# Editing a nanobody against a bacterial DUF86 domain-containing protein

The target, a bacterial DUF86 domain-containing protein: MRLETRKLLEDMRQACALVHGFTAGKTLADYQADALLRSGVERQFEIIGKALGRLLRTDPQTAAQISQYRRIISFRNVLIHGYDVVEDEVVWDVVQRDLPVLHREVEAFLALP

The starting nanobody: QVQLVETGGGLVQAGGSLRLSCATSGFDFYFSTLGWYRQAPGKERELVASISLGGKTKYADSVKGRFTISRDNAKNTISLEMNSLKPDDTAVYYCNIKNFDEDVEENWGQGTQVTVSS

Here is the predicted structure of the unmutated complex.
Amino acid sequence: MRLETRKLLEDMRQACALVHGFTAGKTLADYQADALLRSGVERQFEIIGKALGRLLRTDPQTAAQISQYRRIISFRNVLIHGYDVVEDEVVWDVVQRDLPVLHREVEAFLALP
Amino acid sequence: QVQLVETGGGLVQAGGSLRLSCATSGFDFYFSTLGWYRQAPGKERELVASISLGGKTKYADSVKGRFTISRDNAKNTISLEMNSLKPDDTAVYYCNIKNFDEDVEENWGQGTQVTVSS
């Protein structure tokens, strides 16, 4: 594995772990009521999307094996460019459904030599 | 390339029903805002219905209770179920998407004619 690829995957793993920690034991209602929590989660997804975008440019074969990479990049772009239309329920759904898949795939890559 | 292809238009009697469909490709459908617009001859294009990223719907007052917008994220399609059609619903119907890949980008289909006869 290239050193730059490993670094990008490690950055994504750390961001996934932070989102899990931020949201552990919380509900959608908790998320909607806590602006600090929302800001922290959104920031970590911006990091994930930026790292994945860079991975796509520098190691496209590895990026293509991340099953939902286009969706994750598009989600990050909504957070940046579509700020006024992003809904808390959509962010929460990504946290609950898509993030665990990404986290497992990133861990699997980092387990390789 | 973003592509939007409307189908399901046609001629129908007043009180009838039609279902419009818009097949899409070339963008991330899930994270897009989707809508149907219509334009009658000599009039401005107007919003008929929209559906947000989270599935929240909005309707023009003139179609509330008669039209239903939906999205199928598995098939990358948007639909407009039109019931109790009136001659005033006669227009070219356009599907519309807003995506955020580089910045806010808006794309339109070619349109499909709906004609409601009395």

The site is mostly helical. On the target, F75, V78, V90 and V94 offer nonpolar surface, alongside R71, S74, N77, H81 and the acidic E89 and D93. A loop contributes V85 and E87.

Numbering is sequential along each chain, without an antibody scheme. All structures here are predicted, and every binding outcome is computed from them rather than measured. Each variant is built on the baseline, the best design so far.

## 1. D28E, D101L, D103Q

Binder D28, in CDR1, rests against target S74. In CDR3, D101 hydrogen-bonds to target S74 and, through backbone, N77, while D103 grazes target H81. Modeling suggests that these edits cost affinity. The variant has no reliable placement. Leucine cannot make a side-chain hydrogen bond, which may matter, but no edit is isolated.

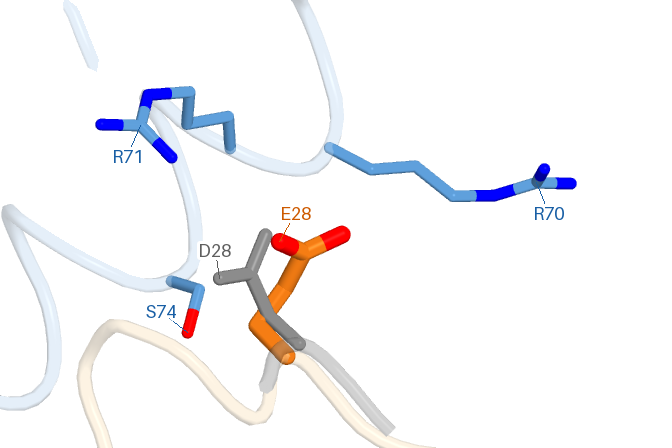
D28E near target R70, R71 and S74, with the old side chain gray, the new one orange and target residues blue. Dashes in these pictures mark polar contacts in a single prediction; only those that persist from model to model count as bonds in the text.

## 2. F31L, F100L, D101G

Binder F31 lies against target R71, S74, F75, V78, V90 and V94, and F100 covers target V78, H81, G82 and V85. D101 bonds to target S74 and N77. For this variant, predicted affinity falls. No dependable complex emerges. Leucines may underfill the space of the rings, though glycine could also loosen CDR3.

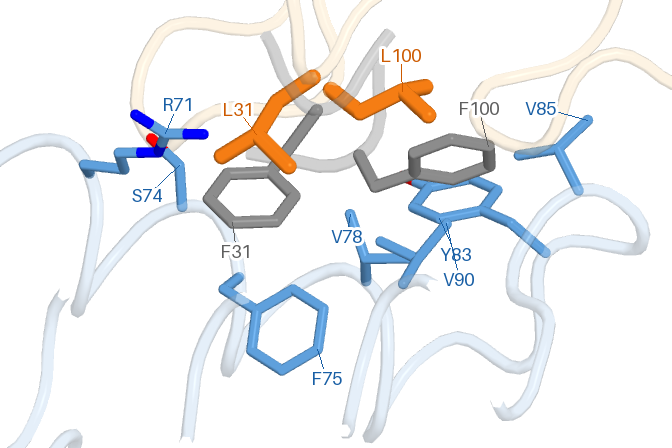
F31L and F100L with target residues including F75, V78, V85 and V90.

## 3. Y30M

Binder Y30 leans on target R71 and hydrogen-bonds to D93. The predicted call is essentially unchanged binding, so tyrosine stays. Methionine keeps the R71 contact without the D93 bond, while binder D28 gains a hydrogen bond to target S74. The tyrosine's bond seems dispensable, or compensated.

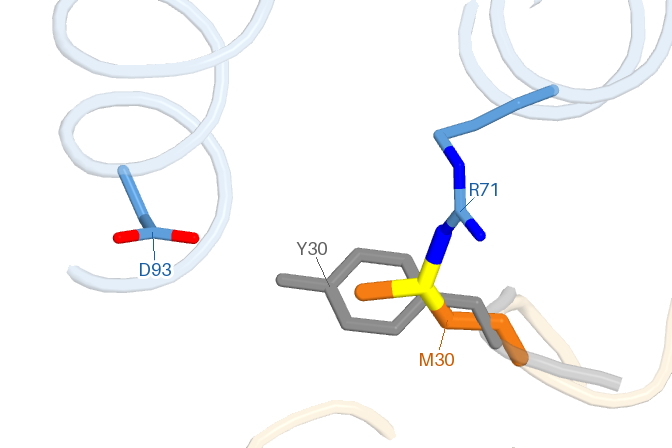
Y30M beside target R71 and D93.

## 4. F31E, S52L, G54H

Binder F31 occupies the nonpolar patch around target F75. In CDR2, S52 and G54 hydrogen-bond to target E87, the latter through backbone. This combination, compared with the baseline, is predicted to reduce affinity. Its position on the target is uncertain. Burying a charge, removing a hydroxyl and crowding E87 are all plausible causes.

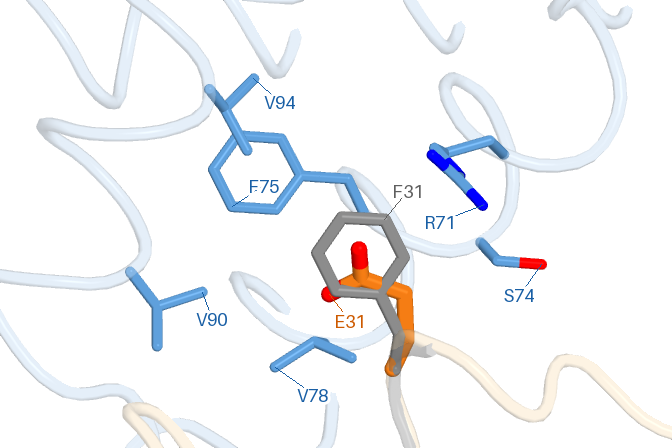
F31E laid onto the baseline pose, among target R71, S74, F75, V78, V90 and V94.

## 5. S52G

This edit removes only the side chain of binder S52, a hydrogen-bond partner of target E87. When it is applied, modeled binding weakens. The binder finds no convincing pose. The hydroxyl probably helps anchor the carboxylate, although glycine's flexibility could also contribute.

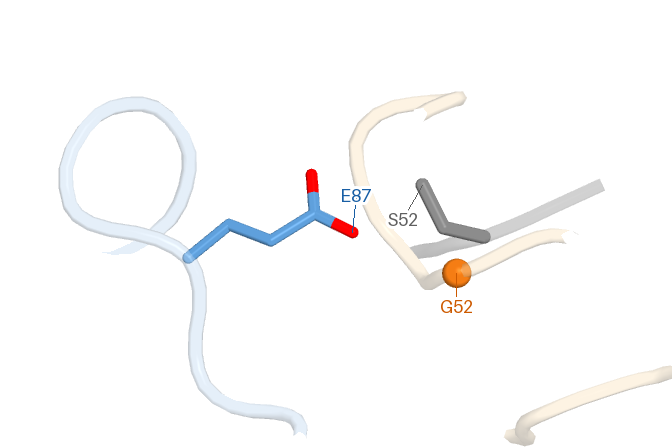
S52G beside target E87.

## 6. F31D

Binder F31, whose ring contacts target F75 and the surrounding valines, becomes aspartate. Modeling suggests that the binder loses affinity. Its docking is unresolved. A short, charged side chain would leave this greasy patch unfilled and be costly to strip of water, consistent with the earlier F31E variant.

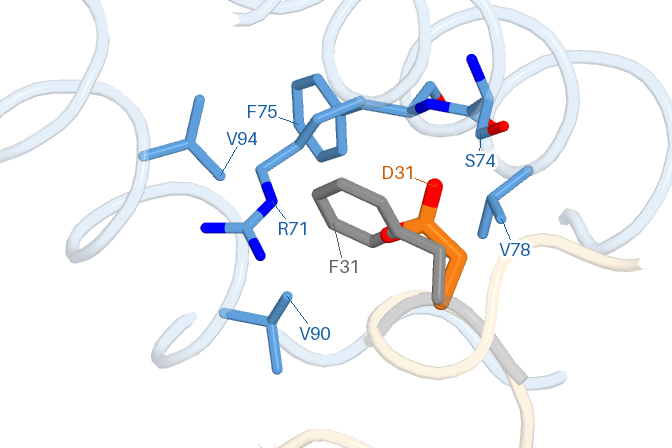
F31D laid onto the baseline pose, near target F75, V78, V90 and V94.

## 7. L53M, K56R, F100W

Binder L53 touches target V78, K56 forms a salt bridge with target E89, and F100 covers the target surface around H81. For this variant, predicted affinity rises, and it becomes the baseline.

M53 keeps the V78 contact. R56 lies against target E87 and pairs with both E87 and E89, as its broad guanidinium group allows. W100 extends to target N77. Binder D101 gains a hydrogen bond to N77, while E102 loses its backbone bond to target H81. Any of the edits could contribute.

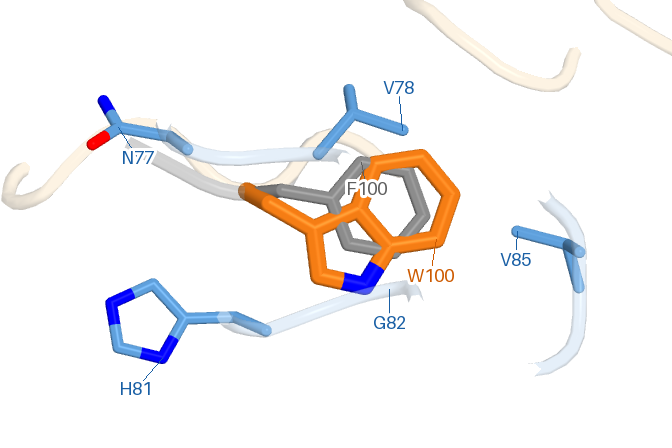
F100W against target N77, V78, H81, G82 and V85.

## 8. Y30R, M53I, G54S

Binder Y30 contacts target R71 and D93, M53 meets target V78, and G54 bonds through backbone to target E87. The predicted call is much weaker binding. No trustworthy pose is available to explain it. Arginine might be repelled by target R71, or branched isoleucine might fit poorly in methionine's place.

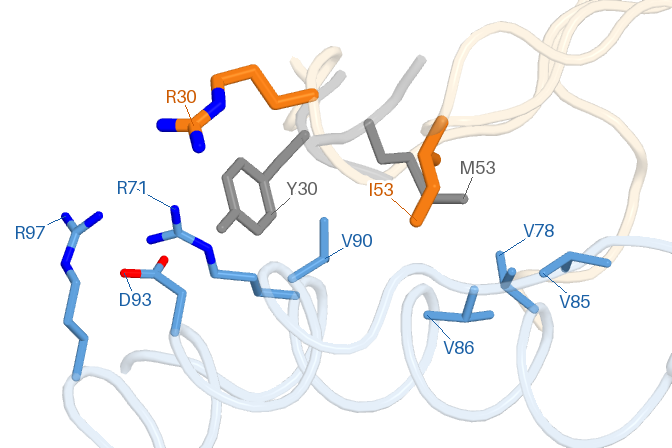
M53I and Y30R with target residues including R71, V78, V90 and D93.

## 9. G54A, D103G

Binder G54 makes its backbone bond to target E87, while D103 has no persistent target contact. This pair, compared with the baseline, is predicted to enhance affinity, and both edits carry forward.

A54 keeps the bond and adds packing against E87, which binder R56 gives up. G103 only brushes target H81, and binder D101's bond to target N77 shifts to backbone. The added methyl may fit snugly, or removing an acid may help CDR3; the two effects are not separated.

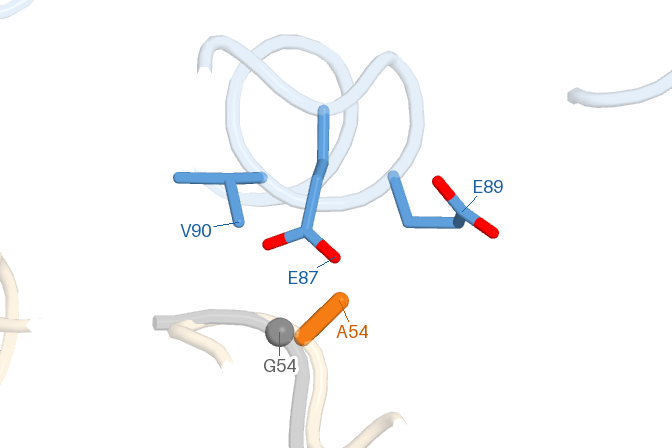
G54A near target E87, E89 and V90.

## 10. M53L

Binder M53 sits against target V78 and now also makes a backbone hydrogen bond to target E87. When the original leucine is restored, modeled binding weakens sharply. L53 merely skims target V78, V85, E87 and V90, and the bond disappears. Leucine reached V78 in the starting design, so methionine's flexible, unbranched chain seems to suit this edited loop in particular.

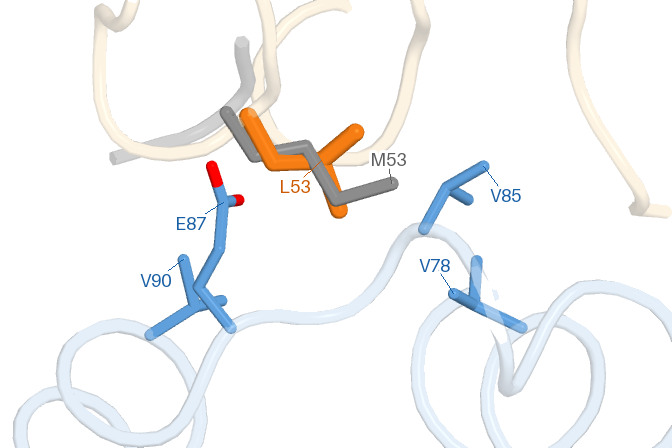
M53L among target V78, V85, E87 and V90.

## 11. A54N

Binder A54 touches target E87 and bonds to it through backbone. Modeling suggests a large loss of affinity with asparagine. N54 retains both interactions and even reaches target E89, but binder M53 loses its backbone bond to E87. The bulkier side chain probably displaces the loop, so extra contact need not help.

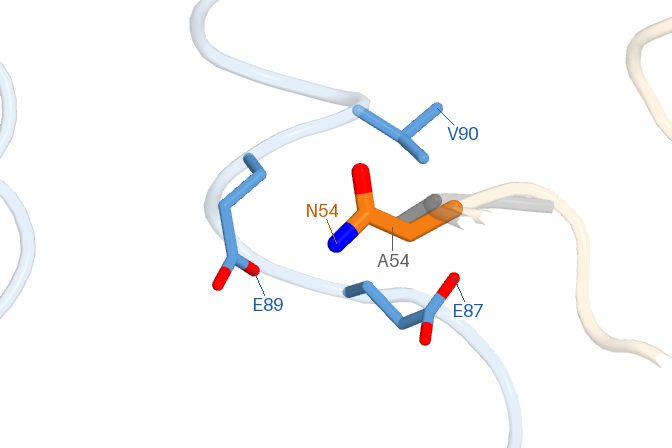
A54N near target E87, E89 and V90.

## 12. W100F

Binder W100 spans target N77, V78, H81, G82 and V85. For the phenylalanine variant, predicted affinity stays about level, and tryptophan is kept. F100 gives up only N77. Either ring apparently covers the important surface, suggesting that the gain in variant 7 owes more to its CDR2 edits.

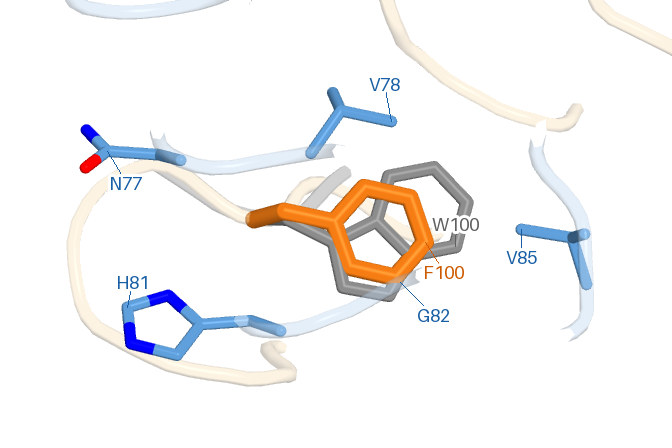
W100F against target N77, V78, H81, G82 and V85.

## 13. Y30K, F31P, D101E

Binder Y30 contacts target R71, V90 and D93, F31 fills the nonpolar patch, and D101 bonds to target S74 and N77. The predicted call is greatly reduced binding.

The binder shifts. K30 pairs with target D93 but approaches the like-charged R97, E101 pairs with target R71, and P31 makes only glancing contacts. Binder D28 leaves target S74 for R71 and R97, close to the acidic D93. Binder S52 and M53 lose target E87 and V78, respectively. New salt bridges apparently cannot replace the lost packing and hydrogen bonds.

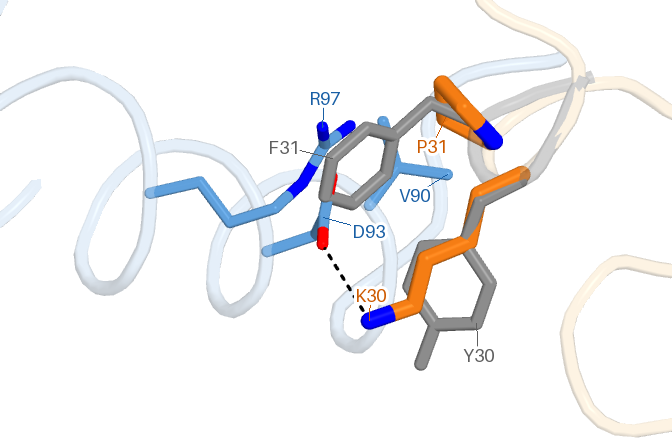
F31P and Y30K near target V90, D93 and R97, with the old binder laid onto the new pose.

## 14. S52H, R56Y, D101L

Binder S52 and R56 hold target E87, R56 also pairs with E89, and D101 bonds to target S74 and N77. This set, compared with the baseline, is predicted to reduce affinity substantially. The model cannot place it with confidence. Tyrosine removes the charge facing the glutamates, histidine may crowd E87, and leucine lacks a polar group, so blame cannot be assigned.

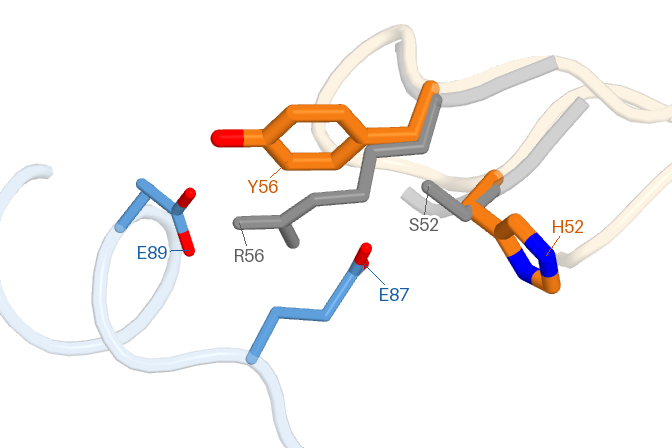
R56Y and S52H laid onto the baseline pose, beside target E87 and E89.

## 15. D28I

Binder D28, which rests against target S74, becomes isoleucine. When this edit is applied, modeled binding strengthens greatly, giving a new baseline.

I28 nestles against target R70, R71 and S74. Elsewhere, binder T33, M53 and V104 gain contacts with target V85, V90 and H81, respectively. An acid might seem the natural partner for arginines, but their long stems also offer nonpolar surface. Isoleucine probably exploits this and helps the whole binder seat more closely.

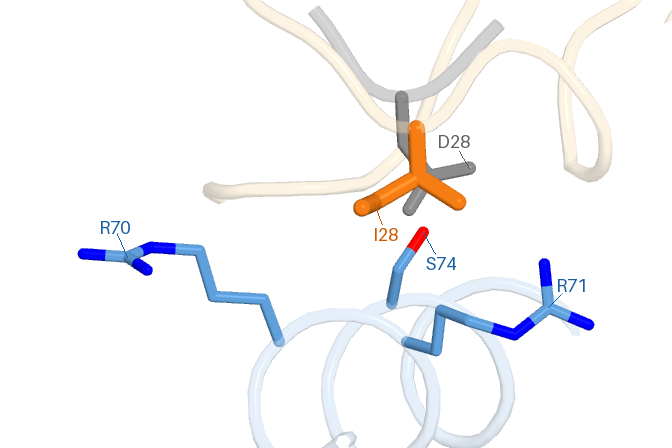
D28I against target R70, R71 and S74.

## 16. R56K, E102Q, G103D

Binder R56 bridges target E87 and E89, while E102 and G103 lightly brush target N77. Modeling suggests that these edits lower affinity, so none is kept. K56 pairs only with E89, neither Q102 nor D103 makes lasting contact, and binder V104 loses target H81. Both the lost salt bridge and a rearranged CDR3 could contribute.

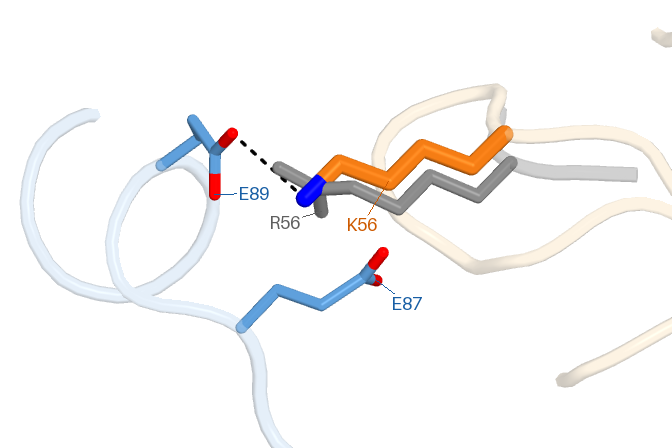
R56K beside target E87 and E89.

## What the target wants

The best design is variant 15, which carries D28I, L53M, G54A, K56R, F100W and D103G. Its interface is confidently modeled, and it is predicted to bind far better than the start.

Its sequence: QVQLVETGGGLVQAGGSLRLSCATSGFIFYFSTLGWYRQAPGKERELVASISMAGRTKYADSVKGRFTISRDNAKNTISLEMNSLKPDDTAVYYCNIKNWDEGVEENWGQGTQVTVSS

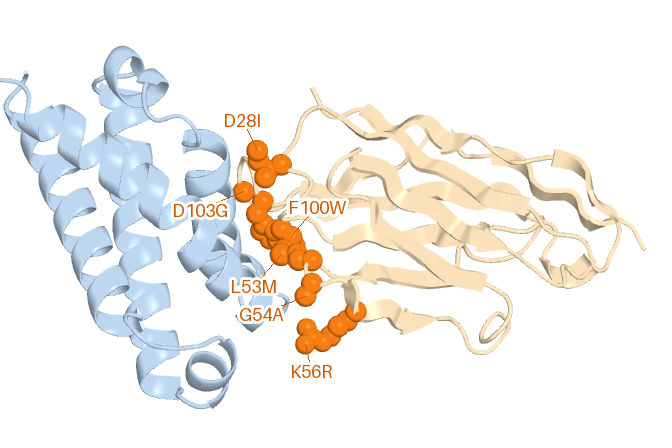
The final complex, with the target pale blue, the binder pale orange and side chains that differ from the start as orange spheres.

In CDR1, the predictions favor nonpolar packing: isoleucine at binder position 28 against target R70 and R71, and phenylalanine at 31 against target F75, V90 and V94. Position 30 accepts tyrosine or methionine.

In CDR2, they favor a close fit around target E87, with serine at 52 for hydrogen bonding, methionine at 53 against target V78 and V90, and a small residue such as alanine at 54. Arginine at 56 reaches both target glutamates, though its benefit is never tested alone.

In CDR3, either tryptophan or phenylalanine at 100 covers the surface around target H81. Aspartate at 101, bonded to target S74, seems worth keeping, although its replacements all come with other edits.

The predictions argue against an acid at 31, losing the hydroxyl at 52, leucine at 53 in the edited loop, asparagine-sized bulk at 54, and trading established packing for new salt bridges.